Biochemist: We have a DUF5666 domain-containing protein from an Acidobacteriota bacterium, and a nanobody designed against it.

Target: MTKRTLVCVVLCGWLIAGSSLQAHHSLAATYDMRKTGKVSGVIKKVAFTNPHGAMHLEVTNEDGSKTEWIFTTGSANTLQSFGITKSGPNTVKAGDAVTITYYPARTGSSLGFIRSITLPDKREIEIKPD

Starting nanobody: EVQLVESGGGLVQAGGSLRLSCVASGITLKGRALAWYRQPPGNERDWVATILGDITAYADSVKGRFTVSRDNAKNTLYLQMNSLEPEDTATYYCWDQKSKIWGQGTLVTVSS

In silico complex, binder last:
Amino acid sequence: MTKRTLVCVVLCGWLIAGSSLQAHHSLAATYDMRKTGKVSGVIKKVAFTNPHGAMHLEVTNEDGSKTEWIFTTGSANTLQSFGITKSGPNTVKAGDAVTITYYPARTGSSLGFIRSITLPDKREIEIKPD
Amino acid sequence: EVQLVESGGGLVQAGGSLRLSCVASGITLKGRALAWYRQPPGNERDWVATILGDITAYADSVKGRFTVSRDNAKNTLYLQMNSLEPEDTATYYCWDQKSKIWGQGTLVTVSS
């Protein structure tokens, strides 16, 4: 089998078996769902893609250095069902200052699966995986 | 009533500098997340810079050329723009994240 054929079969198998059960298994393999991290920063980019969106957050550390955090945000369709779009009353955009709670990556890097977004007006938007 | 008023826009030659001001009334800027956005002619608003306390963040296109700052005594947000290029031509808006209020904008035109 070619490398492309093997990758396609694996990805198709993931998507076909990717009802809620398969998605939850993949999340728990990558993220520690028993822990919650919390970080504040400025959004640099929001990608509204399927099956998983992404949010890039610039965090200023205590020493003044900057770290880019990347959060998987669920699908664009899931975000839209909670009212989070490129525009609108609950939207988030580049330039917004936010606090993120997340499930940390098991690798311990600056990666997470987003759990909630808190805006400066203290309104919290909980983002549940499907 | 919350009001943000931008000023300091104008015509400037490429390579030049300009400082924009945003005077706030009805709110105190200290402790708030404040930002500059710009809207090039015929395009959507793009993020430029954000300040919250001592934390600043910049769009990649302006990093190293633009500096956002705040003077709490004057209740004024600033954007120092250096090494201006024609691509910086836009209407510049200040934004208060908490109130979601935009200013009216100030036009910056950079000629080649």

Where do they meet?

Structural biologist: On target strands carrying Val42, Lys44, Thr60, Lys66 and Gly95 to Ala97, with loops around Lys93 and Pro120. The binder uses CDR2, CDR3 and framework residues, numbered sequentially along the chain. Every structure and binding outcome here is computed, and none is measured.

Biochemist: Does p.Ile55Met + p.Lys100Asn retain, exceed or fall short of the starting design's binding?

Structural biologist: It is predicted to fall short. In CDR2, methionine reaches beyond the target's Thr60 to Gly41 and Val42. In CDR3, asparagine removes a positive charge near the target's Arg123 but finds no steady partner. Both look helpful, so the contacts don't explain the loss. The starting design remains the current lead.

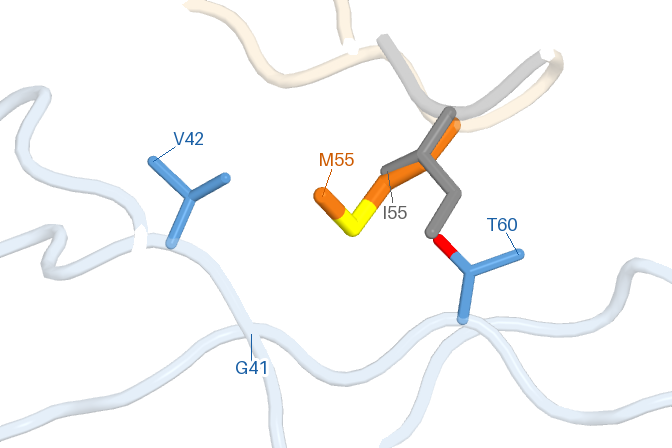
The p.Ile55Met swap beside target Gly41, Val42 and Thr60, with the old side chain gray, the new one orange and target residues blue. These views use one predicted model apiece and draw its polar contacts as dashes; the text counts only contacts that most of the models share.

Biochemist: Does p.Leu52Ile + p.Ile55Thr + p.Gln97Trp do anything to binding?

Structural biologist: Yes, it greatly weakens predicted binding. The CDR2 swaps preserve their contacts. In CDR3, Gln97 hydrogen-bonds to the backbone of target Ala97; tryptophan gives that up and bonds to target Asp96 instead. The bulky ring may fit poorly, though it isn't tested alone.

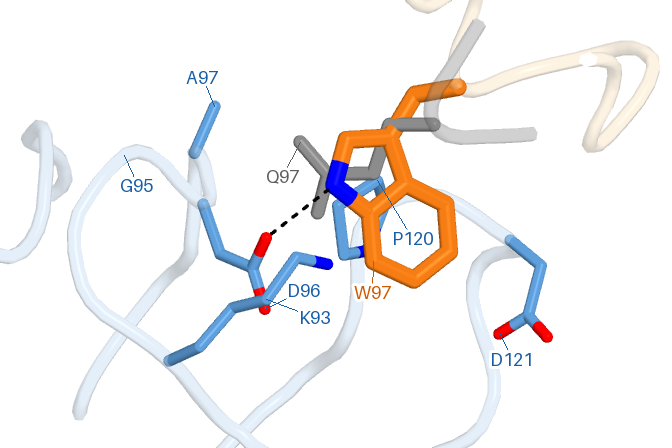
The p.Gln97Trp swap near target Asp96, Ala97 and Pro120.

Biochemist: Is p.Gly53Asp + p.Trp95Tyr + p.Lys98Tyr likely to make the binder stickier?

Structural biologist: Yes, likely stickier, and this becomes the current lead. In CDR3, Trp95 only grazes the target, whereas tyrosine packs against and hydrogen-bonds to target Lys93. Tyr98 replaces an unengaged lysine and rests on target Asp121 and Lys122. Asp53 in CDR2 has no steady contact, so the tyrosines are the likelier contributors.

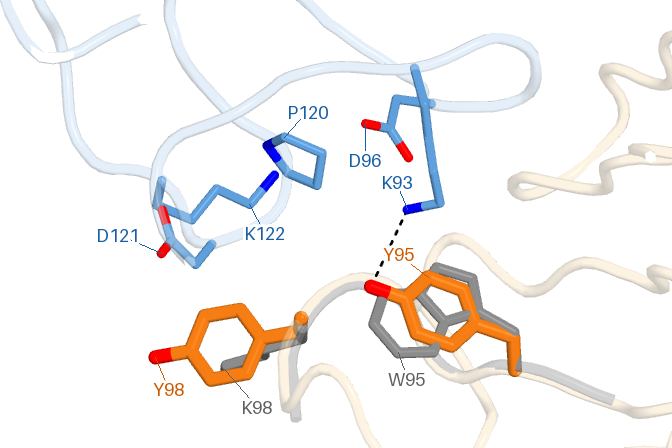
The p.Trp95Tyr and p.Lys98Tyr swaps near target Lys93, Asp121 and Lys122.

Biochemist: Does p.Ala33Thr + p.Leu52Tyr + p.Ala57Tyr strengthen binding?

Structural biologist: No, predicted binding gets weaker, and the nanobody docks differently. Ala33 in CDR1 and Leu52 originally brush target Ala97, while Ala57 sits on target Val42. All three replacements instead touch target Leu111, with Tyr52 also bonding to the backbone of target Arg106. These contacts apparently don't repay the move.

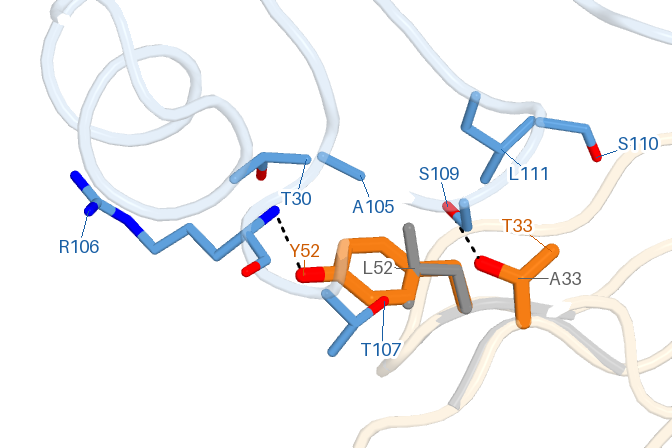
The p.Leu52Tyr and p.Ala33Thr swaps near target Thr30, Arg106 and Leu111, with the old binder laid onto the new pose.

Biochemist: After p.Thr50Tyr + p.Thr56Val + p.Ala57Ser, does binding go down?

Structural biologist: Yes, sharply in the prediction, which finds no reliable docking arrangement. In the current lead, CDR2's Thr50 touches target Val42 and bonds to the backbone of target Gly95. Tyrosine may be too large there, but I can't separate that from the other swaps.

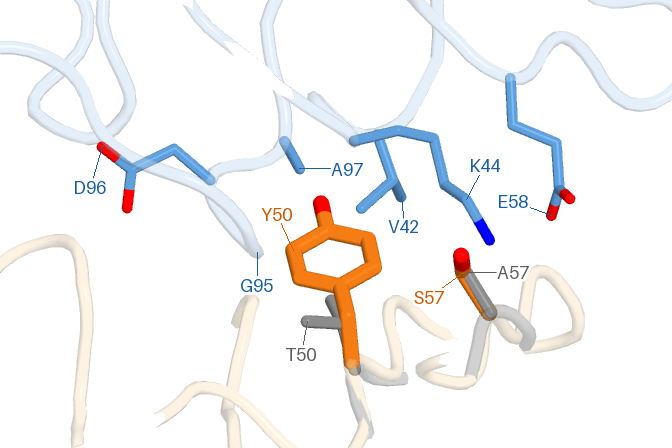
The p.Thr50Tyr and p.Ala57Ser swaps near target Val42 and Gly95, with the variant laid onto the earlier pose.

Biochemist: Does p.Leu52Ala + p.Tyr95Lys + p.Gln97Asn match, beat or trail the current lead?

Structural biologist: It is predicted to trail far behind. Lys95 trades tyrosine's packing and hydrogen bond for a like charge beside target Lys93. Gln97 bonds to the backbone of both Gly95 and Ala97 on the target; the shorter asparagine reaches only Gly95. Either could hurt, while position 52 stays marginal.

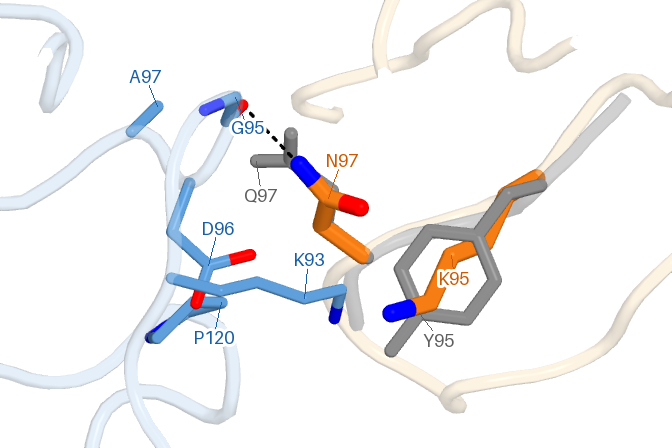
The p.Gln97Asn and p.Tyr95Lys swaps near target Lys93, Gly95 and Ala97.

Biochemist: Does p.Thr56Val + p.Tyr98Phe affect binding at all?

Structural biologist: Not really, it's predicted to be neutral, so the current lead stays. Binder position 56 bonds to target Lys66 through its backbone, which valine can do equally well. Phe98 keeps the packing on target Asp121, though not on Lys122.

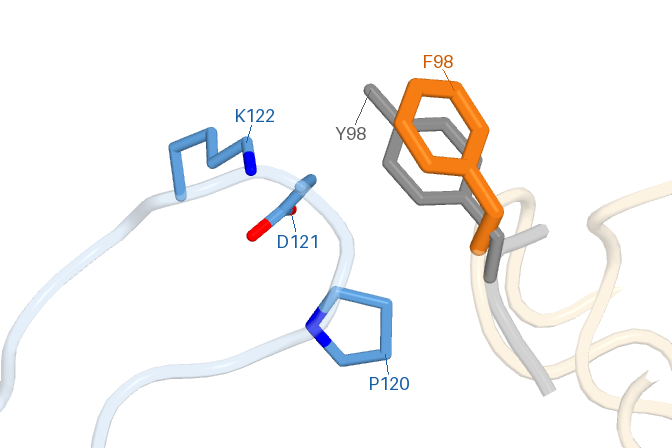
The p.Tyr98Phe swap near target Pro120, Asp121 and Lys122.

Biochemist: Would p.Tyr58Gln + p.Gln97Arg + p.Lys100Val make it stickier?

Structural biologist: No, likely less sticky. Gln58 in CDR2 keeps the backbone bond to target Lys44, and Val100 has no steady contact. Arg97 gains a salt bridge to target Asp96 and a bond to target Thr91, but loses both of glutamine's backbone partners and brings positive charge near target Lys93. The binder's Tyr95 also stops packing there, so the costs may outweigh the bridge.

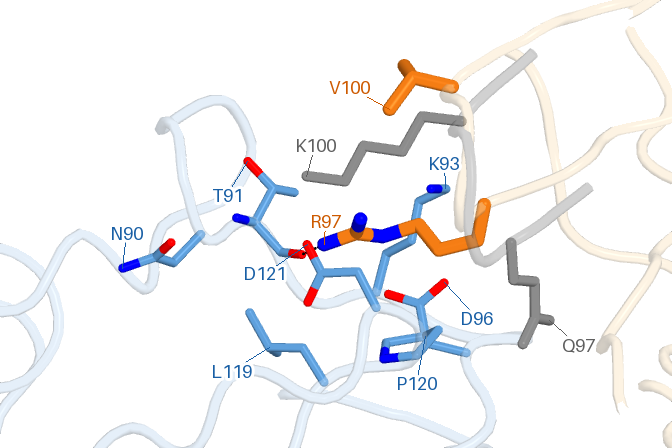
The p.Gln97Arg and p.Lys100Val swaps near target Thr91, Lys93 and Asp96.

Biochemist: Does p.Ile55Tyr + p.Gln97Met tighten binding?

Structural biologist: No, predicted binding is much weaker, with no dependable pose. Methionine approximates glutamine's size but lacks the amide that bonds to the target backbone. That is a plausible cause, although a larger residue at binder position 55, beside target Thr60, could contribute.

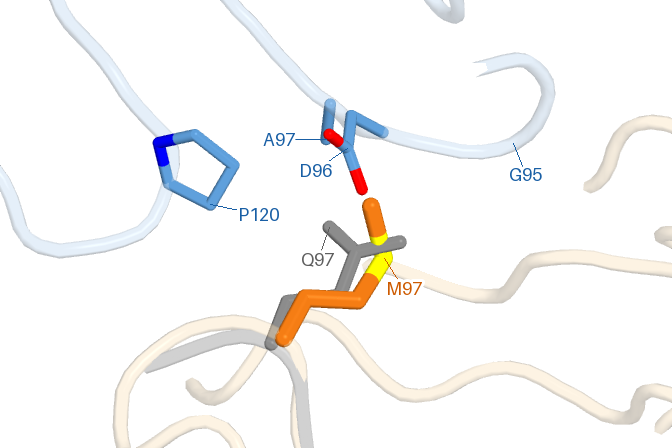
The p.Gln97Met swap near target Gly95, Asp96 and Ala97, with the variant laid onto the earlier pose.

Biochemist: With p.Gln97Phe + p.Tyr98Lys, does binding drop?

Structural biologist: Yes, the predicted drop is large. Phe97 packs on target Gly95, Asp96 and Pro120 but cannot make glutamine's hydrogen bonds. Lys98 only skims target Asp121, despite their opposite charges, and the binder's Tyr95 loses its hold on target Lys93. CDR3 seems to loosen throughout.

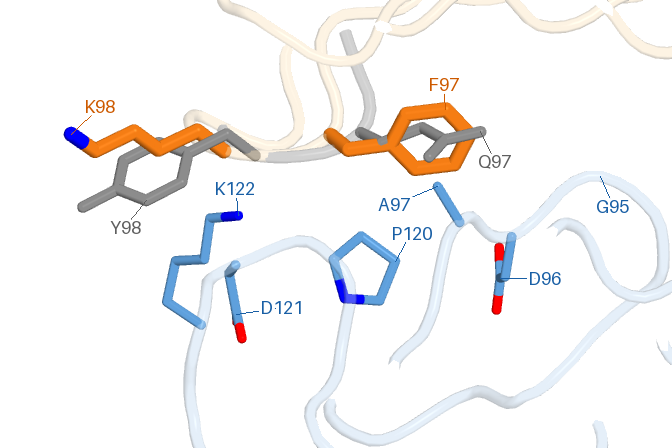
The p.Gln97Phe and p.Tyr98Lys swaps near target Gly95, Pro120 and Asp121.

Biochemist: Does p.Leu52Tyr + p.Ile55Ser + p.Ala57Tyr retain, exceed or fall short of the current lead's binding?

Structural biologist: It is predicted to exceed it and takes over as the current lead. Tyr57 extends alanine's Val42 contact to target Glu58 and Lys66, and hydrogen-bonds to target Thr60. Tyr52 packs on target Ala97, which leucine only brushes, and Ser55 still touches target Thr60. The same tyrosines accompany a different pose when combined with Thr33 and Ile55, so their value seems to depend on context.

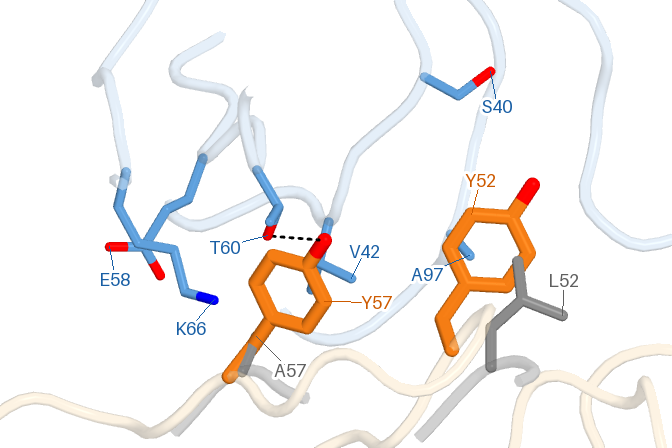
The p.Ala57Tyr and p.Leu52Tyr swaps near target Val42, Glu58, Thr60, Lys66 and Ala97.

Biochemist: Does p.Tyr52His + p.Ser55Asp + p.Thr56Lys change binding?

Structural biologist: Yes, it weakens predicted binding, and the pose shifts. His52 leaves target Ala97 for Thr107 and Leu111, while binder positions 55 and 56 lose target Thr60 and Lys66. Charges may be unwelcome on this stretch of CDR2, but the shift obscures individual effects.

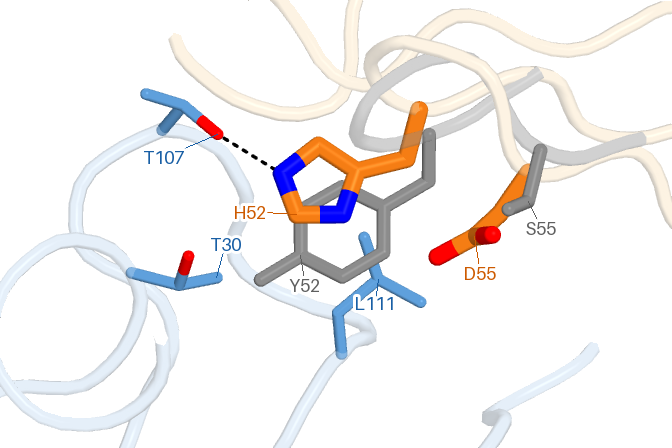
The p.Tyr52His and p.Ser55Asp swaps near target Thr107 and Leu111, with the old binder laid onto the new pose.

Biochemist: Is p.Ala33Asp + p.Tyr58Phe + p.Tyr98Phe likely to be stickier?

Structural biologist: No, likely far less sticky, and docked differently. Asp33 bonds to target Ser110, Phe58 loses the backbone bond to target Lys44, and Phe98 leaves target Lys122. Both replacements of the binder's Ala33 accompany a move toward target Leu111, which makes that position a suspect, though neither comes alone.

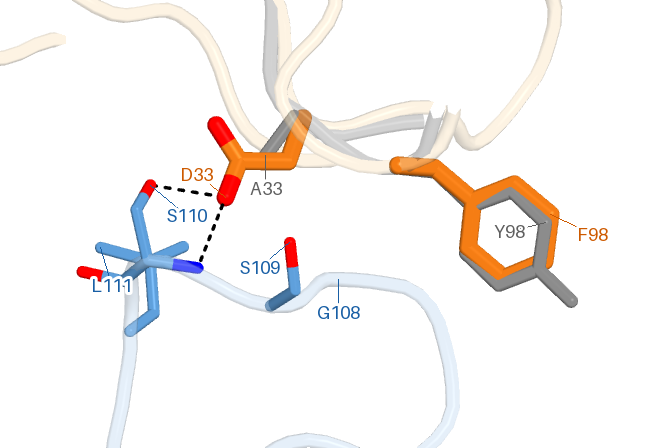
The p.Ala33Asp and p.Tyr98Phe swaps near target Ser109, Ser110 and Leu111, with the old binder laid onto the new pose.

Biochemist: Does p.Ser55Arg + p.Tyr57Leu + p.Tyr58Arg strengthen binding?

Structural biologist: No, modelled binding gets weaker. Arg55 adds a salt bridge to target Glu62 and bonds to the nearby backbone. But Leu57 loses tyrosine's contacts with target Thr60 and Lys66, and binder positions 56 and 58 lose their backbone bonds. The new bridge apparently cannot compensate.

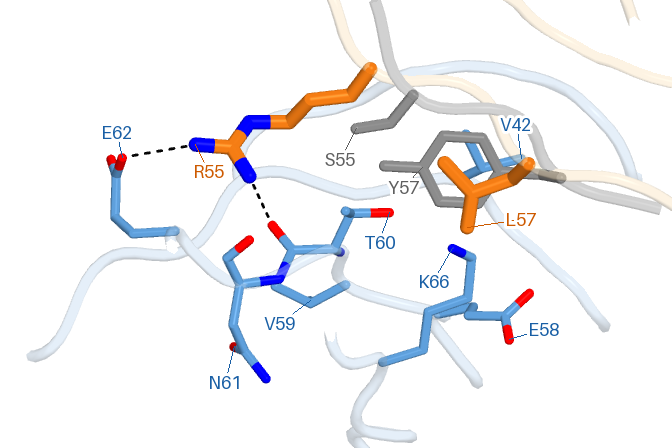
The p.Tyr57Leu and p.Ser55Arg swaps near target Val42, Thr60, Glu62 and Lys66.

Biochemist: After p.Tyr52Leu + p.Tyr57Ala + p.Tyr98Thr, does binding go down?

Structural biologist: Yes, it is predicted to fall steeply. Leu52 loses target Ala97, Ala57 keeps only target Val42, and Thr98 leaves target Lys122 and just grazes Pro120. The binder's Ser55 also comes off target Thr60. The three rings seem to matter collectively, with their individual shares unknown.

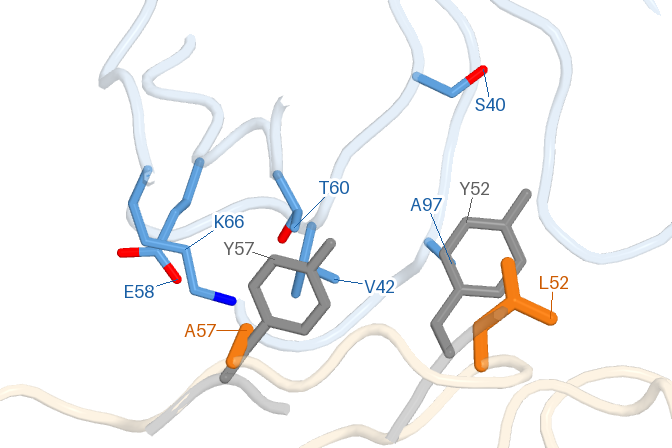
The p.Tyr57Ala and p.Tyr52Leu swaps near target Val42, Thr60 and Ala97.

Biochemist: How does p.Tyr52Arg + p.Tyr95Lys compare with the current lead?

Structural biologist: It is predicted to fall far short, without a trustworthy pose. Two rings, which rest on target Ala97 and Lys93, give way to flexible positive side chains. Repulsion from target Lys93 would fit both variants carrying Lys95, but Arg52 may share the blame.

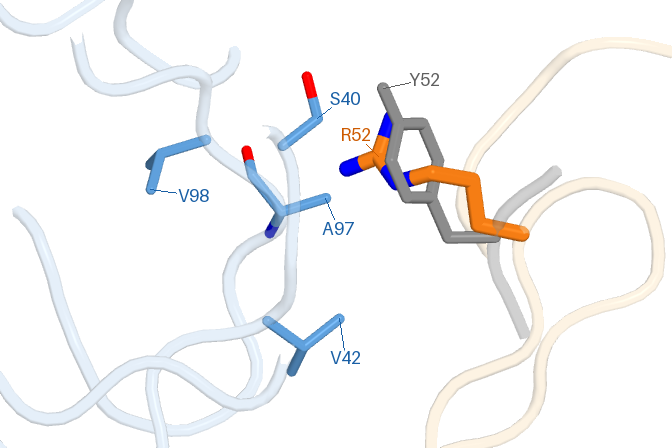
The p.Tyr52Arg swap near target Ser40, Val42 and Ala97, with the variant laid onto the earlier pose.

Biochemist: Does p.Thr56Ala + p.Tyr98Phe do anything to binding?

Structural biologist: Yes, it strengthens predicted binding and becomes the current lead. Ala56 keeps the backbone bond to target Lys66, and Phe98 covers target Asp121 as well as Lys122. The binder's Tyr52 spreads onto target Ser40 and Val42, although its Tyr95 loses the hydrogen bond to target Lys93 and its Trp102 stops packing there. Phe98 also appears in a neutral step and a losing one, so I can't credit it alone.

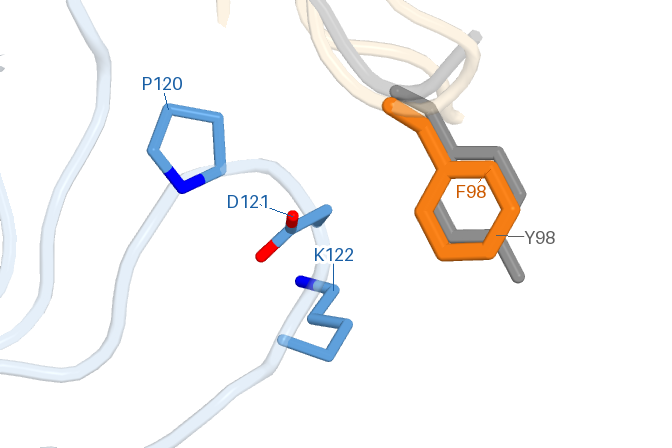
The p.Tyr98Phe swap beside target Pro120, Asp121 and Lys122.

Biochemist: Which design is best overall?

Structural biologist: That one, with a confidently modelled interface and far better predicted binding than the start. It carries p.Leu52Tyr + p.Gly53Asp + p.Ile55Ser + p.Thr56Ala + p.Ala57Tyr + p.Trp95Tyr + p.Lys98Phe.

Final nanobody: EVQLVESGGGLVQAGGSLRLSCVASGITLKGRALAWYRQPPGNERDWVATIYDDSAYYADSVKGRFTVSRDNAKNTLYLQMNSLEPEDTATYYCYDQFSKIWGQGTLVTVSS

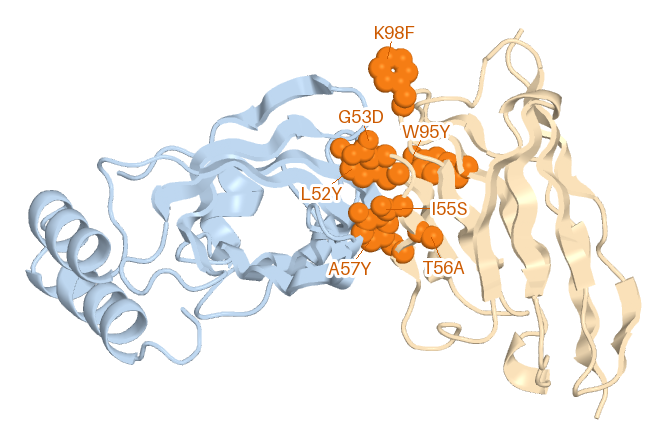
The whole final complex, target pale blue and binder pale orange, with side chains that differ from the start as orange spheres.

Biochemist: So what does this target want from a binder?

Structural biologist: The predictions favor aromatic packing around a core of backbone hydrogen bonds. In the framework, whose contacts no swap tests, Tyr37 meets target Lys93 and Ala94, Trp47 covers target Val42, and Asp60 pairs with target Lys44. In CDR2, they favor a compact Thr50 bonding to target Gly95, tyrosines at 52 and 57 flanking target Val42, and small uncharged residues at 55 and 56, with the backbone at 56 and 58 holding target Lys66 and Lys44. In CDR3, they favor Gln97, whose length and amide suit the target backbone at Gly95 and Ala97, tyrosine at 95, and a ring at 98 against target Asp121 and Lys122. Lys100 ends up paired with target Asp121.

They disfavor replacing the binder's Gln97 or Ala33, adding bulk at 50, placing positive charge near target Lys93, and trading backbone bonds for a salt bridge. Since the swaps always come in groups, each of these preferences is an inference.